The target is a cupin domain-containing protein from Halodesulfovibrio.

Target sequence: MHKSSILKNAVFNPDRVHERLIHESENAKIKSLHIKAGQEIPVQERKELGETMIVVLSGEGQLLGKHGVLDTLVRGDVVVADLRVPHGLRAKRDMTILASYTPAQENQEEL

Starting antibody Fv, numbered sequentially along each chain: VH: QVQLVQSGAEVKKPGSSVKVSCKASGYTFIDSFMHWVRQAPGQGLEWMGWILAKYDTDQYNEKFKGRVTITADKSTSTAYMELSSLRSEDTAVYYCARSVGITLYWGQGTTVTVSS VL: DIQMTQSPSSLSASVGDRVTITCKASQNIYKRLAWYQQKPGKAPKSLISSASTLQSGVPSRFSGSGSGTDFTLTISSLQPEDFATYFCQQGRMIPLTFGQGTKVEIK

Every structure and effect on binding here is computed from a prediction of the interface, not measured.

## Step 1: CDR-L3

Q: What do light G91→R and R92→V do to the starting template?

A: Computed binding goes down, so the template stays. Light R92 formed salt bridges with target E48 and E106, which valine cannot make, and light G91 only grazed target L49. The variant has no reliable pose, leaving the cause uncertain.

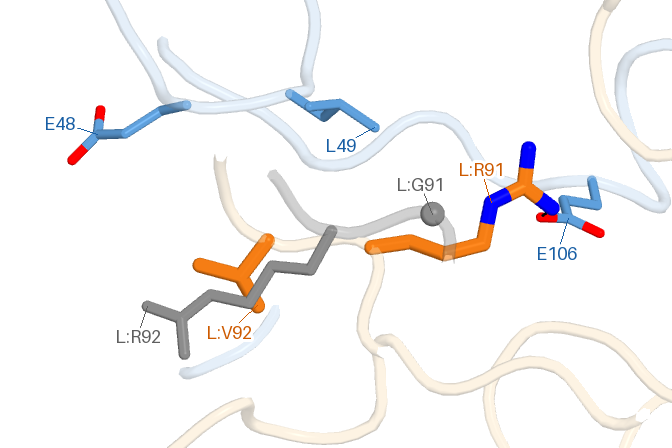
Light R92→V and G91→R near target E48, L49 and E106, with old side chains gray, new ones orange and target residues blue. Dashes in these pictures mark polar contacts in a single prediction; a bond that most other predictions lack is treated as absent in the text.

## Step 2: Both chains

Q: What about heavy H35→D, T57→N and D58→A with light R92→Y?

A: Predicted binding is about the same, and the template stands. The pose shifts, and salt bridges vanish at heavy 58 (target K66) and light 92 (target E48, E106). Heavy N57 hydrogen-bonds to the target R84 backbone and light Y30 packs against target E26, perhaps compensating.

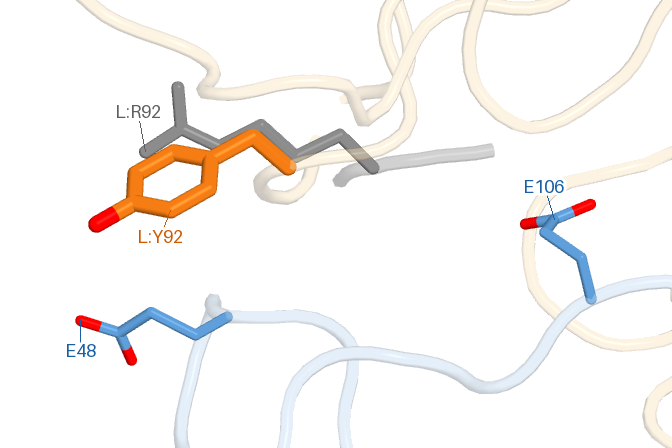
Light R92→Y near target E48 and E106.

## Step 3: The third loops

Q: How does heavy V100→T fare with light G91→L, R92→K and I94→E?

A: It comes out ahead in the prediction and becomes the template. Light E94 keeps isoleucine's backbone hydrogen bond to target K47 and adds a salt bridge to target R84. Light L91 packs against target L49, while light K92 pairs with target E106 but lets go of E48. Heavy 100 has no steady contact either way. The new charge pair and hydrophobic packing may both help.

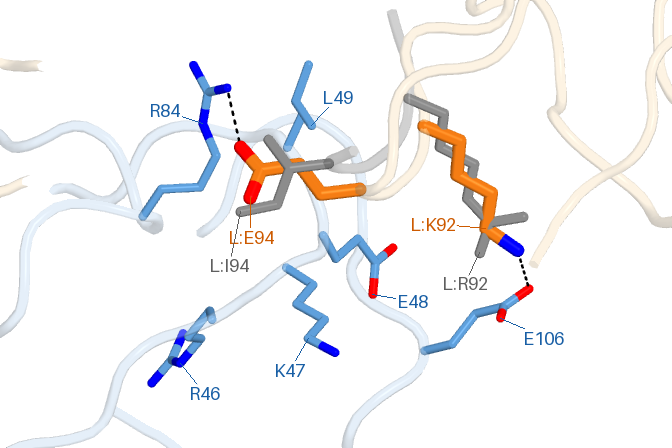
Light R92→K and I94→E near target K47, E48, R84 and E106.

## Step 4: CDR-H2 and CDR-L1

Q: What follows from heavy W50→H and light N28→Q?

A: Computed binding holds about level, so neither is kept. Before and after, heavy 50 only brushes target R84 and light 28 only brushes target E106, so little seems at stake.

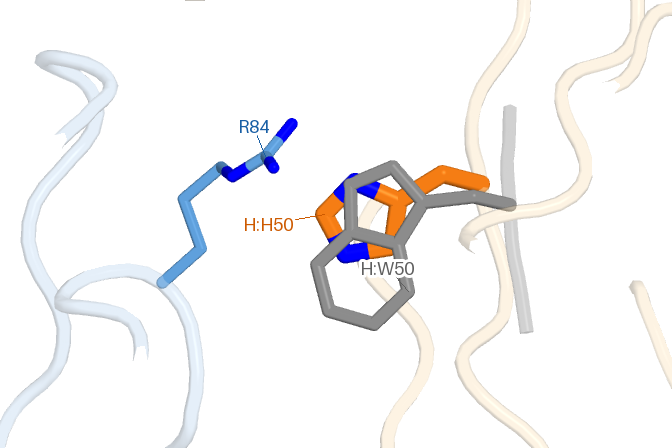
Heavy W50→H near target R84.

## Step 5: CDR-H2 and CDR-H3

Q: How do heavy D58→Q and S99→E compare?

A: Predicted binding is stronger, and both join the template. Heavy S99 had no steady contact, whereas glutamate forms a salt bridge with target R84, plausibly outweighing repulsion from nearby target D82. Heavy Q58 hydrogen-bonds to target K66, which the aspartate was only skimming. Either replacement could contribute.

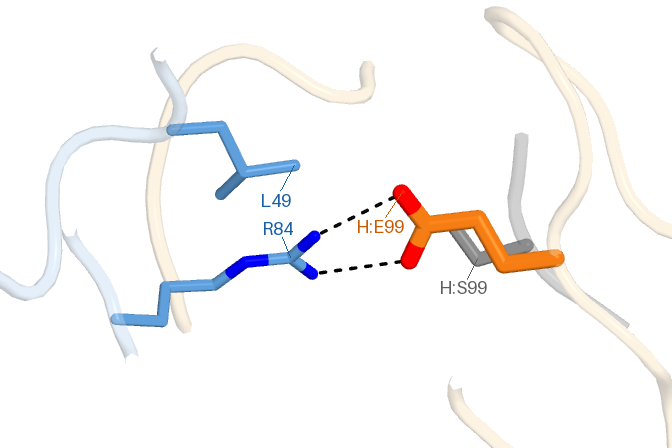
Heavy S99→E near target L49 and R84.

## Step 6: Two glutamates

Q: What happens with heavy E99→M and light E94→N?

A: The variant is far less likely to bind, by the model, and is dropped. Heavy M99 cannot form the salt bridge to target R84. Light N94 keeps the backbone bond to target K47 but stops packing against K47 and R84. Removing both acids probably leaves that arginine poorly partnered.

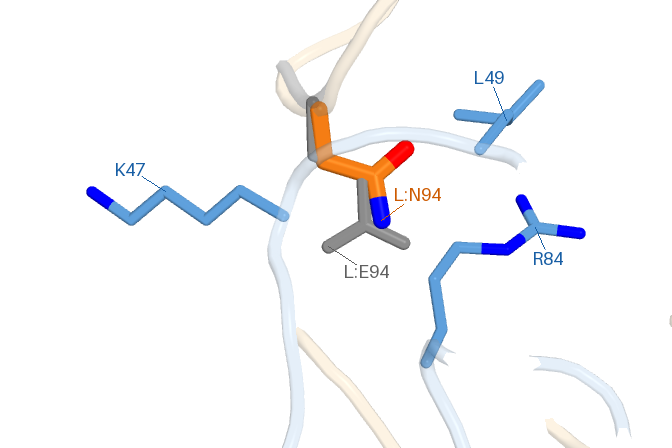
Light E94→N near target K47, L49 and R84.

## Step 7: CDR-H1 and the light loops

Q: What comes of heavy F33→Y with light Y30→N, R32→H and K92→R?

A: The design falls far behind in the prediction and is set aside. The pose moves, light 30 leaves target E26, light 92 loses its salt bridge to target E48, and light E94 stops packing on target R84. Heavy Y33 gains a hydrogen bond to target D82 and light H32 packs on target L49, apparently without making up the loss.

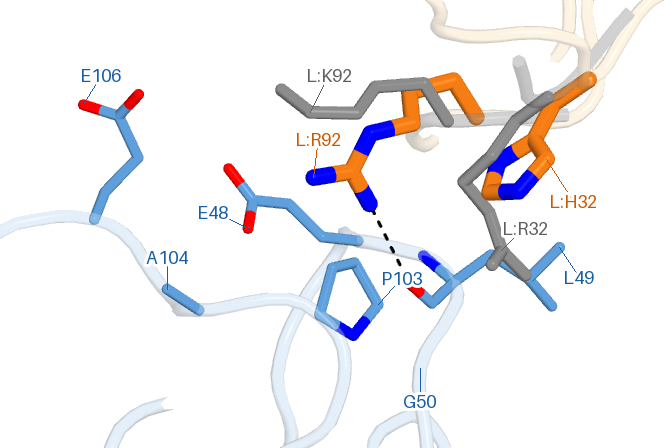
Light K92→R and R32→H near target E48, L49, P103 and E106.

## Step 8: Heavy 56 and 99

Q: What is the effect of heavy D56→T and E99→D?

A: Computed binding goes down, and the template remains. Heavy D99 still forms a salt bridge with target R84, and heavy T56 makes a backbone hydrogen bond to target H67. The shorter acid may reach less comfortably, but the contacts do not explain the decline.

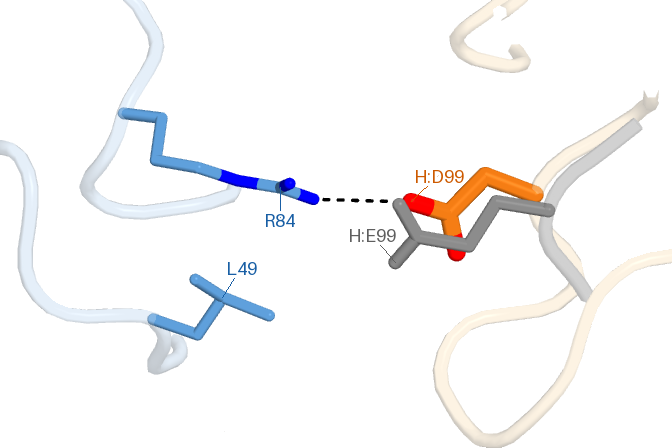
Heavy E99→D near target L49 and R84.

## Step 9: Heavy 57 and light 96

Q: Where do heavy T57→A and light L96→F lead?

A: Predicted binding is much weaker, so both are discarded. Heavy A57 still packs against target P86. Light F96, however, loses leucine's packing on target L49, and light E94 stops packing on target R84. The larger ring may fit this space badly.

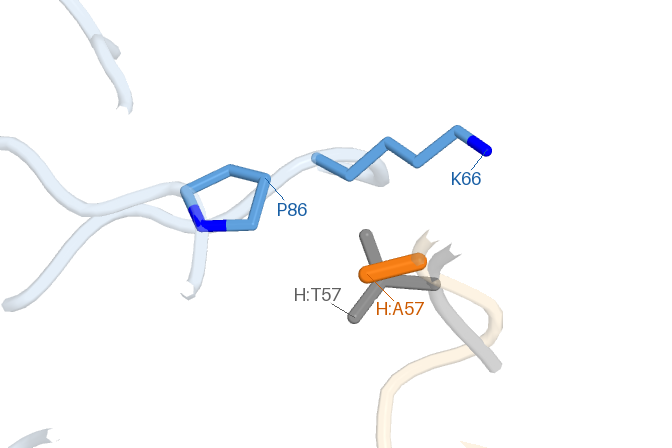
Heavy T57→A near target K66 and P86.

## Step 10: Heavy 99 and light 94

Q: How does the model rate heavy E99→S with light E94→Y?

A: The pair comes out far behind in the prediction and is not kept. Both acids beside target R84 are gone, and no dependable pose emerges. The starting design also lacked them yet had a defined interface, so tyrosine's bulk may add to the trouble.

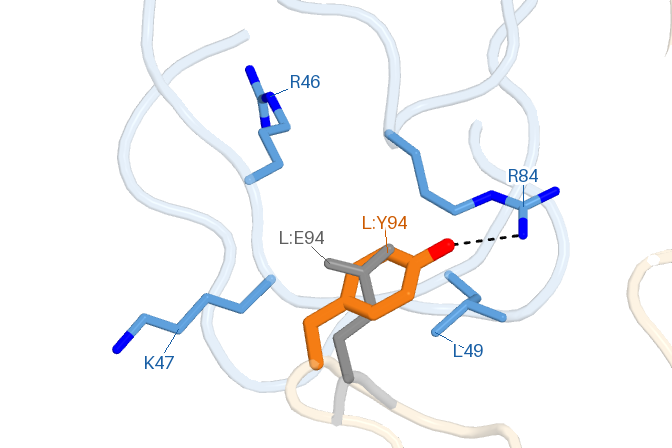
Light E94→Y near target K47, L49 and R84.

## Step 11: Two arginines

Q: What changes with heavy E99→R and light L91→R?

A: The variant is less likely to bind, by the model, and the template stays. Heavy R99 loses the salt bridge to target R84 and finds no steady partner, as might be expected of like charges. Light R91 does pack against target L49, making the charge reversal the likelier cause.

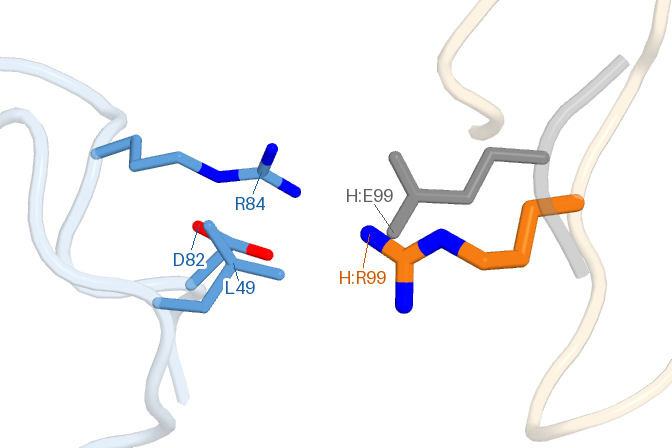
Heavy E99→R near target L49, D82 and R84.

## Step 12: CDR-H1 and CDR-H2

Q: What results from heavy F33→M, H35→F, W50→F and L52→A?

A: Computed binding drops sharply, and none is retained. Heavy M33 still packs on target D82 and R84, and heavy F50 on R84, while heavy 35 and 52 stay marginal. Such similar contacts leave the drop unexplained.

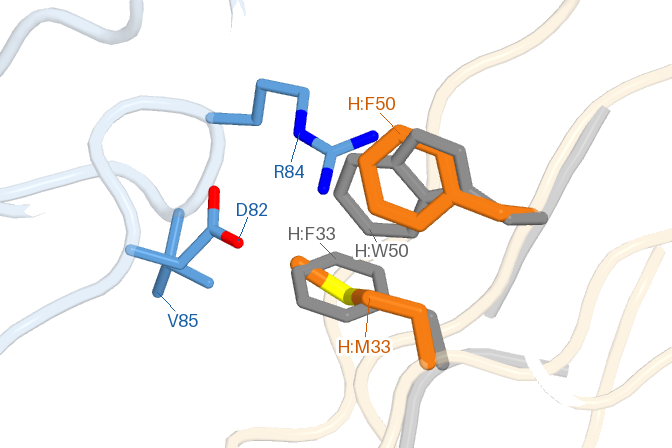
Heavy F33→M and W50→F near target D82, R84 and V85.

## Step 13: Heavy 30 and 57

Q: What do heavy I30→T and T57→V bring?

A: Predicted binding is stronger, and this becomes the template. Heavy V57, in CDR-H2, keeps threonine's packing on target P86 and adds target K66. A methyl in place of the hydroxyl plausibly suits the proline ring and lysine's hydrocarbon stem. Heavy 30 has no steady contact, though an indirect effect is possible.

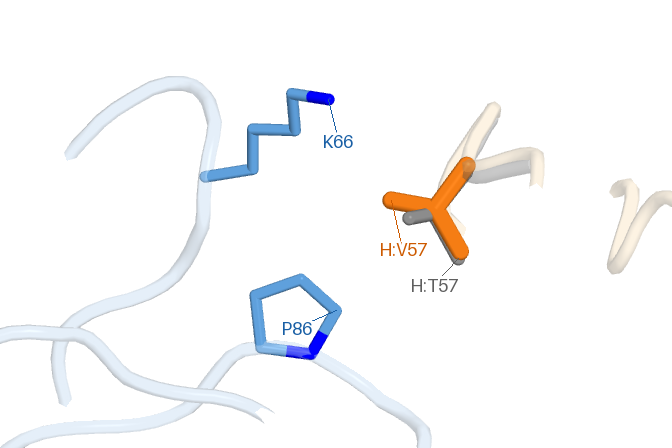
Heavy T57→V near target K66 and P86.

## Step 14: Across the interface

Q: How does heavy F33→E do alongside light R32→V, M93→N and E94→W?

A: It is much less likely to bind, by the model, and is left behind. The replaced side chains packed on target D82 and R84 (heavy F33), L49 and P103 (light R32), and K47 and E48 (light M93), while light E94 paired with R84. With no trustworthy pose, blame cannot be assigned.

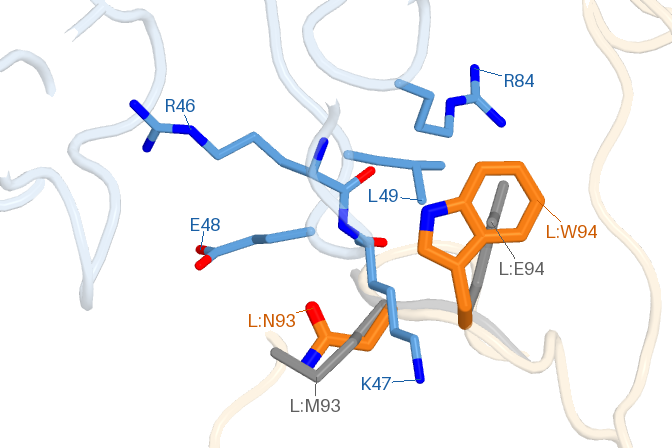
Light E94→W and M93→N, overlaid on the template's pose, near target K47, E48 and R84.

## Step 15: CDR-H1, CDR-L2 and CDR-L3

Q: What about heavy D31→N and F33→P with light T53→R and L91→G?

A: Computed binding goes down steeply, so the template stands. Heavy P33 scarcely reaches target D82 and R84, the pose shifts, and heavy D56 and V57 lose hold of target H67 and K66, respectively. The other replaced positions touch little before or after, which points toward the missing phenyl ring.

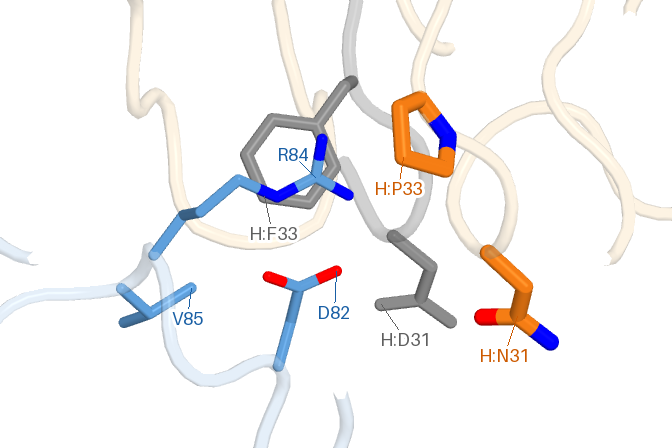
Heavy F33→P and D31→N near target D82, R84 and V85.

## What this target wants

The best design comes from step 13, with a confidently modelled interface and far stronger predicted binding than the start. It carries heavy I30→T, T57→V, D58→Q, S99→E and V100→T, plus light G91→L, R92→K and I94→E.

Final sequence: VH: QVQLVQSGAEVKKPGSSVKVSCKASGYTFTDSFMHWVRQAPGQGLEWMGWILAKYDVQQYNEKFKGRVTITADKSTSTAYMELSSLRSEDTAVYYCARETGITLYWGQGTTVTVSS VL: DIQMTQSPSSLSASVGDRVTITCKASQNIYKRLAWYQQKPGKAPKSLISSASTLQSGVPSRFSGSGSGTDFTLTISSLQPEDFATYFCQQLKMEPLTFGQGTKVEIK

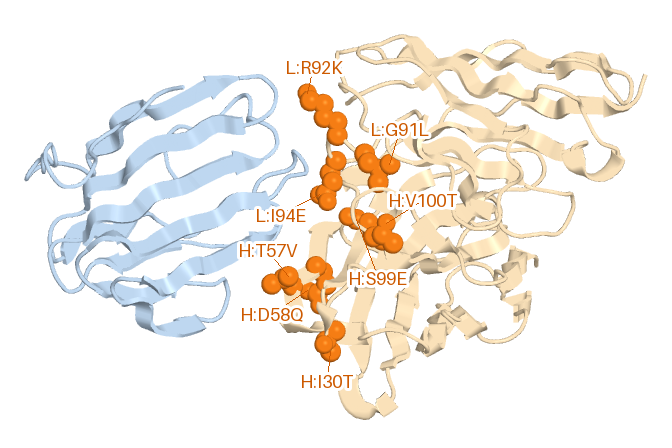
The final complex, with the target pale blue, the binder pale orange and side chains that differ from the start as orange spheres.

No replacement was tested alone, so these preferences are inferred. The predictions favor surrounding target R84 with glutamates at heavy 99 and light 94 and phenylalanine at heavy 33. They favor hydrophobic packing from heavy V57 on target K66 and P86, heavy Y55 on target L70 and V85, and light L96 on target L49.

Light 92 and 94 hydrogen-bond to the backbone of target L49 and K47, with light M93 packing between them. Light K92 offers a positive charge to target E106, though a tyrosine variant held level. Light Y30 and R32 cover target E26, L49 and P103.

The predictions disfavor removing or reversing the negative charges beside target R84, replacing heavy F33, and placing bulky aromatics at light 94 or 96.